This case study follows a small helical protein, a minibinder of 91 residues, as it is mutated against a DUF371 domain-containing protein from Euryarchaeota. The structures are computed, and every change in binding is a prediction that no experiment has tested.

Target sequence: MIIIKAYGDPNIRATHKTTIEITKDDHLTERGDCILGIRADRGLKDIKNFLDSHKGKKLIVEFTVDDLSDRVTGYLDPRLSFLDERDIVIRKSSYICKRTLMINADKSAAEIDRSIVRKLREEKELIVRINSV
Starting design: GIEEQEKIISELAEFREELLAANFKNKKIMKKVVKDYKKAFPKAGFDEELFNSFFSSLKSADTGSEISSAFDNVIEKMMEIIKEKAKKAAQ

This is the structural model for those sequences.
């Protein structure tokens, strides 16, 4: 299991219809509508060894803020490279790039529990837990 | 055709890597985007409005993540268009 710590930001909107993103970036504007967390302590490349050992399986990603959590399930396609150093992107589509954690996900940023999103706008800590199914 | 559409997707993916490696606030880069892609989109069969949306997103981006998202959005839309075109051809 992988645990990533990130933080909310008043500019989090979480309205993007096809992706969810966690980033090491230290600031966010309202245009970053896929972002759930900034100042992540790990990027995709930092967890590559774990991901490579689970390729071909489904992943569950759990987003936790205070006592609230939400889950997203997707496919860890064998073609994923996990080479990006800063960003982690969950995609409902089948698009694969260096930032992609998993594809064919069952939720986008727009589908994350709005109570979680409201707390993230208060700059609360976000805990991201990644495990294989 | 689909082959030219897939080629432009590949070129965009490579260009994104070059842009992120450079200072993305360079105004000369935005002029290059218009020069290289404004006519390439409709020539490959993509709506000119798709280019306008992509360019607008790039022009307003303030972070590396926002730059990357602009490319992601246009590429995902192109992939959907290609998928729908292939689906109709099979009917």
């Amino acid at each position: 299991m992988i645990i990533i710590k990130a933080y909310g930001d008043p500019n989090i909107r979480a309205t993007h219809k096809t992706t969810i993103e966690i980033t090491k970036d230290d600031h966010l504007t309202e245009r970053g509508d896929c972002i759930l967390g900034i100042r992540a302590d790990r990027g995709l490349k930092d967890i590559k060894n774990f991901l490579d050992s689970h390729k071909g399986k489904k992943l569950i990603v759990e987003f936790t803020v205070d006592d609230l959590s939400d889950r997203v399930t997707g496919y860890l396609d064998p073609r994923l490279s996990f080479l990006d150093e800063r960003d982690i992107v969950i995609r409902k589509s089948s698009y694969i790039c260096k930032r992609t954690l998993m594809i064919n996900a069952d939720k986008s940023a727009a589908e994350i529990d709005r109570s979680i999103v409201r707390k993230l706008r208060e700059e609360k800590e976000l805990i991201v837990r990644i495990n294989s199914v | 055709g689909i082959e030219e559409q897939e080629k432009i997707i590949s070129e965009l993916a490579e260009f994104r890597e070059e842009l992120l490696a450079a200072n993305f606030k360079n105004k000369k880069i935005m002029k290059k985007v218009v020069k290289d892609y404004k006519k390439a989109f409709p020539k490959a069969g993509f709506d000119e409005e798709l280019f306008n949306s992509f360019f607008s997103s790039l022009k307003s981006a303030d972070t590396g993540s926002e730059i990357s998202s602009a490319f992601d959005n246009v590429i995902e839309k192109m992939m959907e268009i290609i998928k729908e075109k292939a689906k109709k051809a099979a009917q």

The starting design lays its fourth helix across a patch of target strands and loops. The patch is rich in charge: Arg31, Arg91, Lys98 and Arg99 are basic, while Glu21, Asp25, Asp33 and Asp87 are acidic. From the binder's helix 4, Glu66 pairs with target Arg31 and hydrogen-bonds to Thr29, Asp72 pairs with Arg91 and Arg99, and Glu76 pairs with Arg91 and hydrogen-bonds to Thr18 and Ser93. Binder residues Ile75 and Met79 rest against target Tyr95. Elsewhere, Glu17 on helix 1 pairs with Lys98, Asp62 in a loop pairs with Arg31, and the backbone of Ser60 hydrogen-bonds to Arg31. Each variant below carries its mutations on the parent sequence, the best design up to that point.

## Asn73→Asp

The mutation is Asn73→Asp, on helix 4, and predicted affinity stays level, so the parent sequence is kept. Binder Asn73 hydrogen-bonds to target His16, and Asp73 does the same. Glu66 also gains some packing on target Arg31. The retained hydrogen bond is probably why so little changes.

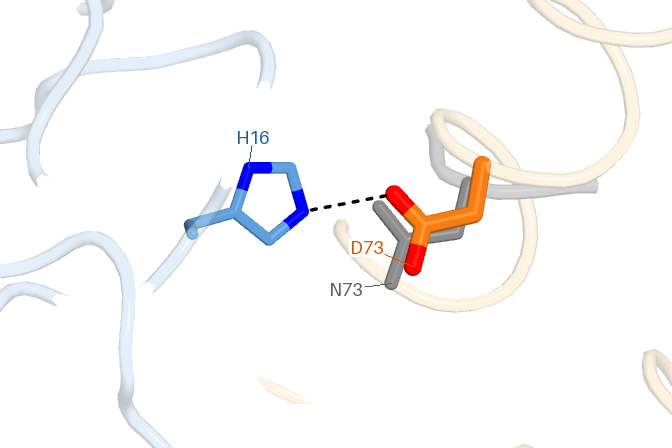
Binder Asn73→Asp beside target His16, with the old side chain in gray, the new one in orange and the target in blue. Here and below, any dashes link polar atoms that lie close in one sampled model; the text follows the consensus of the predictions, so the two can differ.

## Ser10→Glu

This variant carries Ser10→Glu on helix 1, and its predicted effect is neutral; the parent sequence stands. Neither the serine nor the glutamate makes a steady contact with the target. A mutation this far from the interface likely has little to act on, even when it adds a charge.

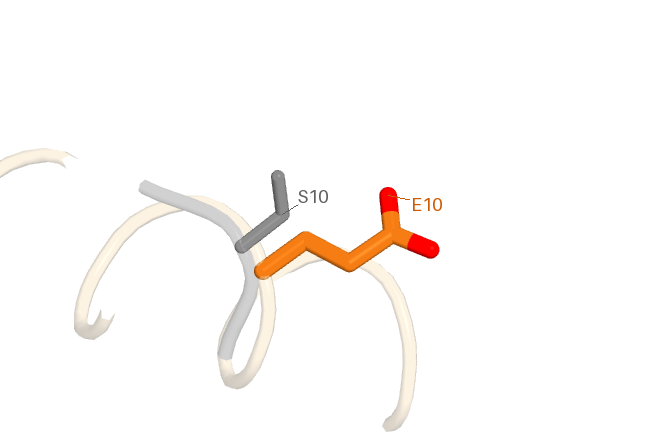
Binder Ser10→Glu on helix 1, with no target residue close enough to be drawn.

## Glu76→Ser

Glu76→Ser, on helix 4, is expected to hurt binding badly, and it is not carried forward. In the parent sequence, Glu76 pairs with target Arg91, hydrogen-bonds to Thr18 and Ser93, and packs against Tyr95. The variant has no reliably predicted placement on the target. Serine is short and uncharged, so it probably cannot replace the bond to Arg91.

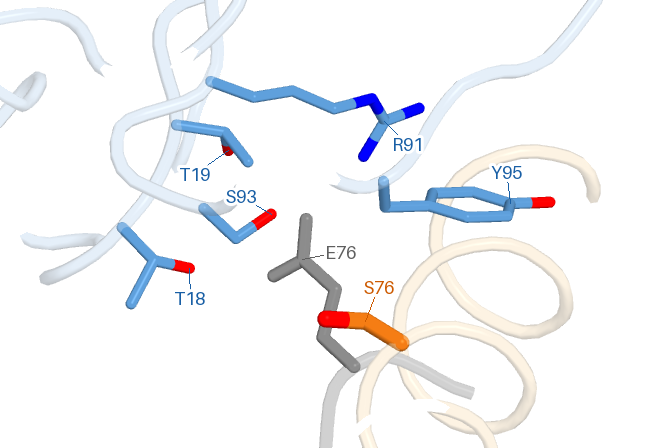
Binder Glu76→Ser, with target Thr18, Arg91, Ser93 and Tyr95.

## Glu66→Ser + Glu76→Gln

Here two helix 4 mutations come together, Glu66→Ser + Glu76→Gln, and predicted affinity falls sharply. The parent sequence remains. Both positions lose a negative charge that faces a target arginine, Arg31 for Glu66 and Arg91 for Glu76. That shared loss is a plausible cause, but the model gives no dependable pose, and the two mutations cannot be judged separately.

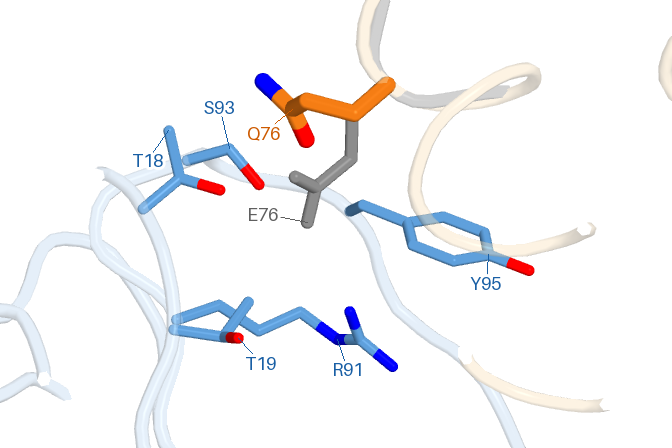
Binder Glu76→Gln, laid onto the earlier design's pose, near target Thr18, Arg91, Ser93 and Tyr95.

## Glu66→Ile + Met79→Val

The pair Glu66→Ile + Met79→Val has a strongly negative predicted effect and is dropped. Glu66 had bonded to target Thr29 and Arg31, while Met79 had packed on Tyr95. Isoleucine can offer neither charge nor a hydrogen bond from its side chain, which may matter most beside Arg31. Still, the binding arrangement is again unresolved, and valine's share of the loss is unknown.

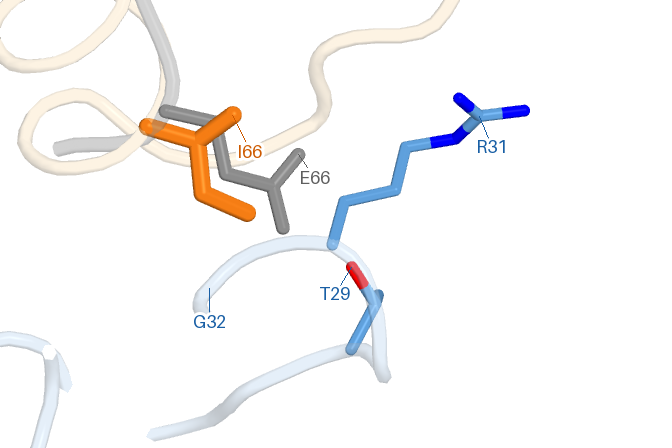
Binder Glu66→Ile, with target Thr29, Arg31 and Gly32.

## Ser69→Gln

With Ser69→Gln, on helix 4, predicted affinity rises plainly, and the variant becomes the new parent sequence. Ser69 had only grazed target Glu21, Cys34 and Arg99. Gln69 hydrogen-bonds to target Asp33 and packs against Cys34. Nearby, binder Ser65 adds hydrogen bonds to Thr23, Asp25 and Asp87, while Asp62 loses its packing on Thr29. The likely gain is reach: a longer polar side chain fills space that serine left nearly unused.

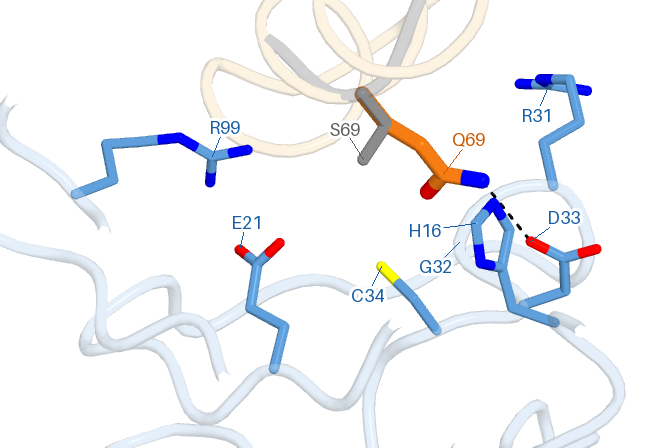
Binder Ser69→Gln, with target Asp33, Cys34 and Arg99 among its neighbors.

## Gly64→Met

Gly64→Met, at the start of helix 4, leaves predicted binding about where it was, and the parent sequence is retained. Gly64 had made only slight contact with target Asp25; Met64 packs against Arg86 instead. The added contact brings no predicted benefit, perhaps because a greasy side chain gains little from a charged partner.

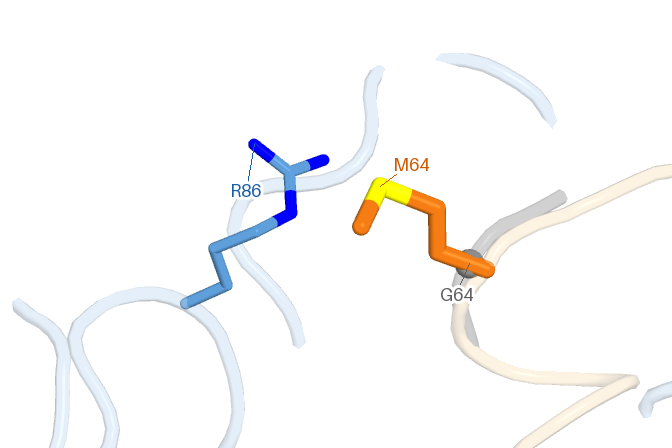
Binder Gly64→Met, with target Arg86.

## Glu76→Asn

The variant Glu76→Asn is predicted to bind far less well, so the parent sequence does not change. Asn76 keeps the hydrogen bond to target Ser93 but loses the one to Thr18, the salt bridge with Arg91 and the packing on Ser93 and Tyr95. Binder Ser65 also loses its bond to Asp87. Asparagine is both shorter than glutamate and neutral, and either difference could contribute.

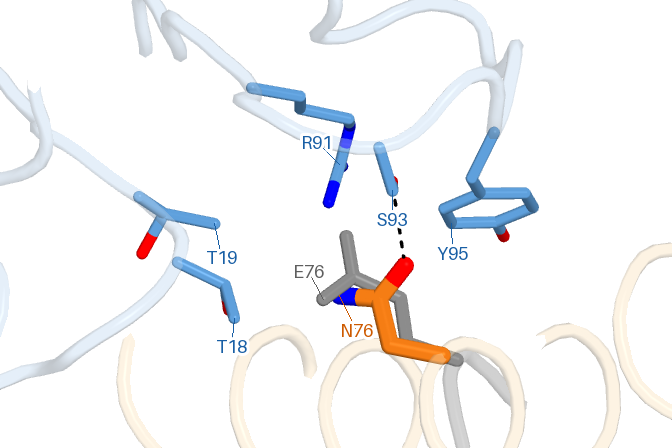
Binder Glu76→Asn, with target Thr18, Arg91, Ser93 and Tyr95.

## Asp72→Gly + Asn73→Arg

Asp72→Gly + Asn73→Arg, neighbors on helix 4, are together expected to hurt binding severely, and neither is kept. Asp72 had paired with target Arg91 and Arg99, and Asn73 had bonded to His16. The pair removes a negative charge and adds a positive one next to a basic part of the target, so repulsion is a reasonable suspicion. No trustworthy pose exists to confirm it or to divide the blame.

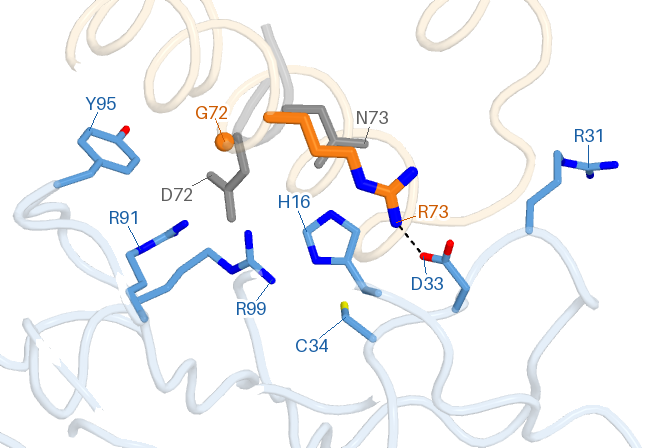
Binder Asp72→Gly and Asn73→Arg, with target His16, Arg91 and Arg99.

## Asp62→Gln

For Asp62→Gln, in the loop before helix 4, the predicted effect is negligible, and the parent sequence stays. Asp62 had formed a salt bridge with target Arg31. Gln62 gives that up and packs on Thr29, while binder Ser60 gains packing on Arg31. These new contacts may offset the lost charge pair.

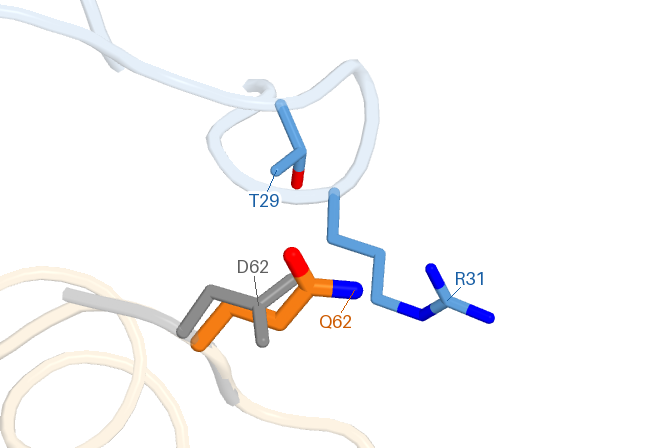
Binder Asp62→Gln, with target Thr29 and Arg31.

## Glu66→Met + Asp72→Glu

Glu66→Met + Asp72→Glu, both on helix 4, bring a large predicted loss, and the parent sequence is kept. Methionine removes the charge that had paired with target Arg31. Glutamate preserves the charge facing Arg91 and Arg99 but is longer than aspartate. The first change looks the more disruptive chemically, yet with no secure pose the result cannot be assigned to either.

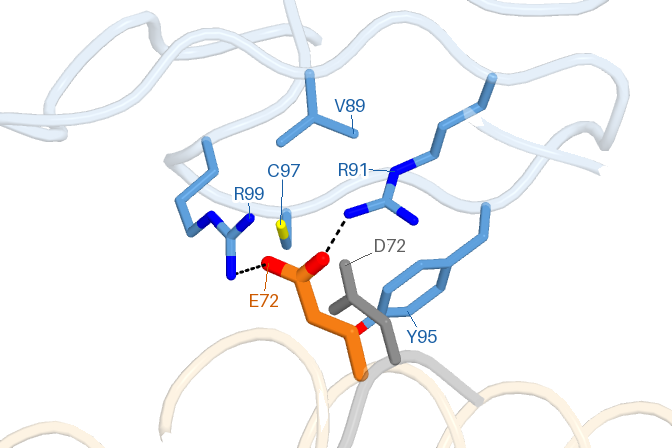
Binder Asp72→Glu, with target Arg91, Tyr95 and Arg99.

## Glu66→Gln

Glu66→Gln is a single mutation, and its predicted effect is heavily negative; it goes no further. Gln66 keeps a hydrogen bond to target Thr29 but loses the packing there and the salt bridge with Arg31. Around it, Ser60 loses its backbone hydrogen bond to Arg31, and Ser65 loses its bonds to Thr23 and Asp25. Since glutamine is nearly the same size as glutamate, the missing negative charge is the likeliest root of the loss.

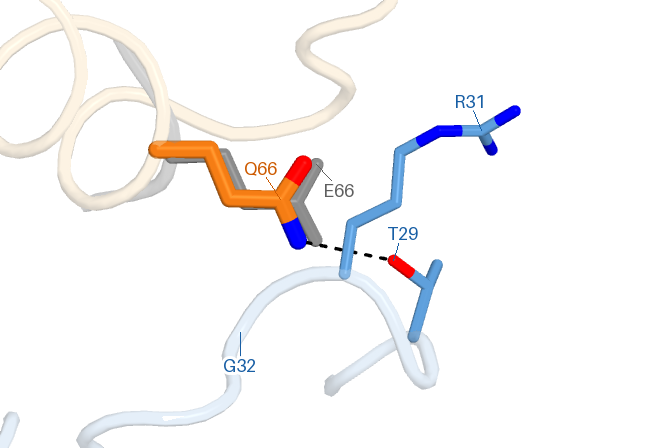
Binder Glu66→Gln, with target Thr29, Arg31 and Gly32.

## Glu76→Asp

Glu76→Asp is predicted to weaken binding greatly, and the parent sequence holds. Asp76 still hydrogen-bonds to target Ser93, but the contacts with Thr18, Arg91 and Tyr95 disappear, as do the bonds from binder Ser65 to Thr23, Asp25 and Asp87. Aspartate has glutamate's charge on a shorter side chain, so charge alone seems not to be enough here; length probably counts too.

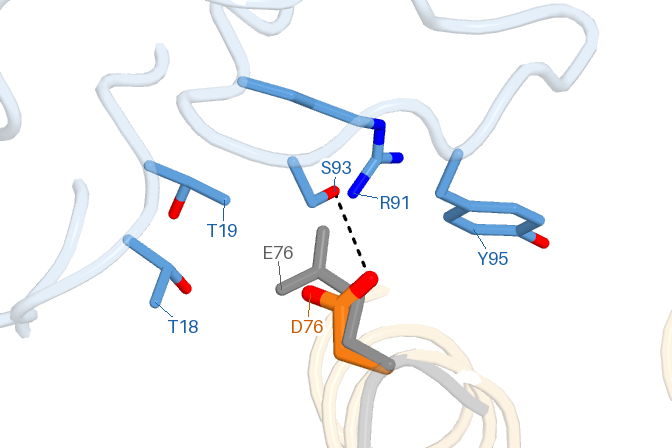
Binder Glu76→Asp, with target Thr18, Arg91, Ser93 and Tyr95.

## Ser60→Gly + Ser65→Ala

Ser60→Gly + Ser65→Ala together are expected to help, by a plain margin, and both enter the parent sequence. Gly60 keeps the backbone hydrogen bond to target Arg31. Ser65 had bonded to Glu21, Thr23, Asp25 and Asp87; Ala65 instead packs on Thr23 and bonds to Asp25 through its backbone. Binder Glu66 gains packing on Gly32 but loses its modelled salt bridge with Arg31. Alanine may suit a close fit against Thr23, though the contacts do not fully explain the gain, and the two mutations are not separated.

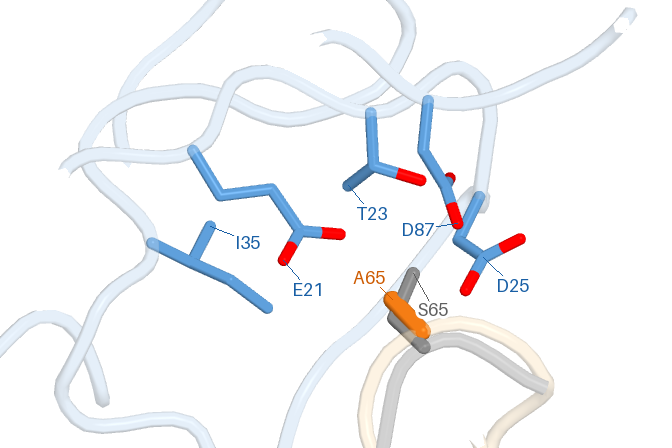
Binder Ser65→Ala, with target Glu21, Thr23, Asp25 and Asp87.

## Asn73→Asp on the current parent sequence

Asn73→Asp is made again, now alongside Gln69, Gly60 and Ala65, and this time predicted affinity rises plainly. The variant becomes the parent sequence. Asp73 hydrogen-bonds to target His16, just as Asn73 did, and no other contact changes. The contacts therefore do not explain the gain, or why the same mutation was neutral in the starting design.

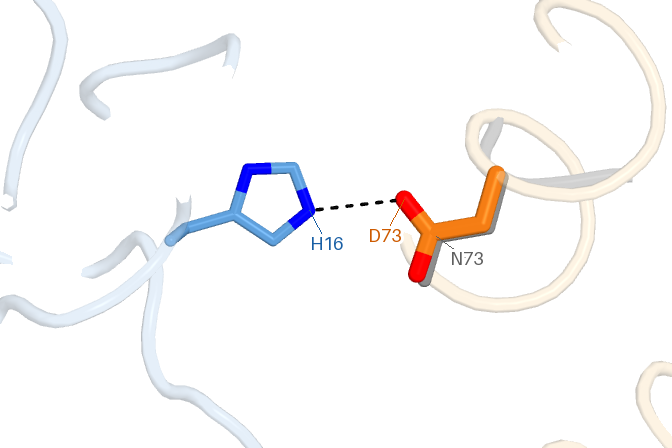
Binder Asn73→Asp in the later background, with target His16.

## Met79→Leu

Met79→Leu, toward the end of the helix 4 contacts, makes no real difference to predicted binding, so methionine stays. Leu79 packs on target Tyr95 as Met79 did, although binder Glu76 loses its hydrogen bond to Thr18. The two side chains are similarly greasy, which fits the even result.

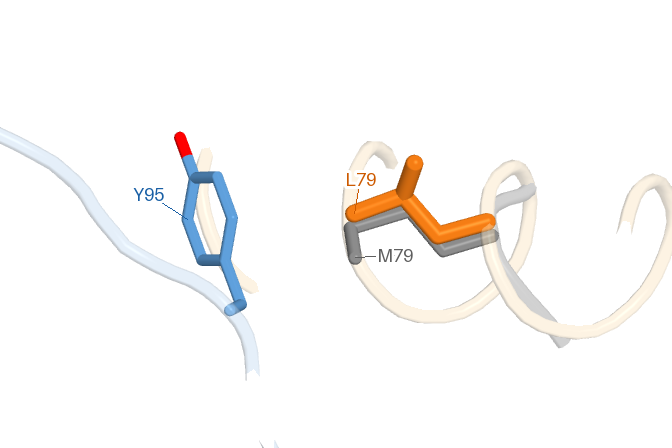
Binder Met79→Leu, with target Tyr95.

## What this target wants from a binder

The best design carries Ser60→Gly, Ser65→Ala, Ser69→Gln and Asn73→Asp, and it is predicted to bind far better than the starting design.

Final design: GIEEQEKIISELAEFREELLAANFKNKKIMKKVVKDYKKAFPKAGFDEELFNSFFSSLKGADTGAEISQAFDDVIEKMMEIIKEKAKKAAQ

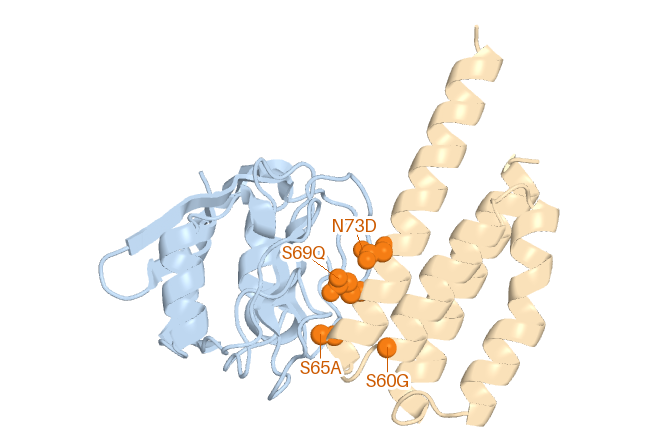
The whole final complex, target in pale blue and binder in pale orange, with the side chains that differ from the start shown as orange spheres.

The predictions favor a helix that sets acidic side chains against the target's basic residues. Position 76 has the clearest demand: glutamate, long and negative, reaching target Arg91, Thr18 and Ser93. Serine, asparagine and aspartate each fail there alone. Position 66 also favors glutamate, since even glutamine is costly. Its salt bridge with Arg31 is absent from the final model, however, where it bonds to Thr29 and packs on Gly32, so the charge may not act through that one contact.

Aspartate at 72 pairs with target Arg91 and Arg99 and is best kept, though both variants that changed it also changed another residue. At 69, a long polar side chain such as glutamine suits Asp33 and Cys34. At 73, aspartate facing His16 is favored in the later background only. Small residues at 60 and 65 work as a pair, with their separate merits unknown.

Position 79 needs a greasy side chain against Tyr95, and methionine and leucine serve equally. Positions 10, 62 and 64 tolerate the mutations tried. Above all, the predictions advise against neutralizing or shortening Glu76 and against neutralizing Glu66. Placing positive charge near Arg91 and Arg99 also looks unwise, though that rests on one paired variant. In the final model, binder Arg16 lies close to target Arg99, a like-charge contact that no variant has tested.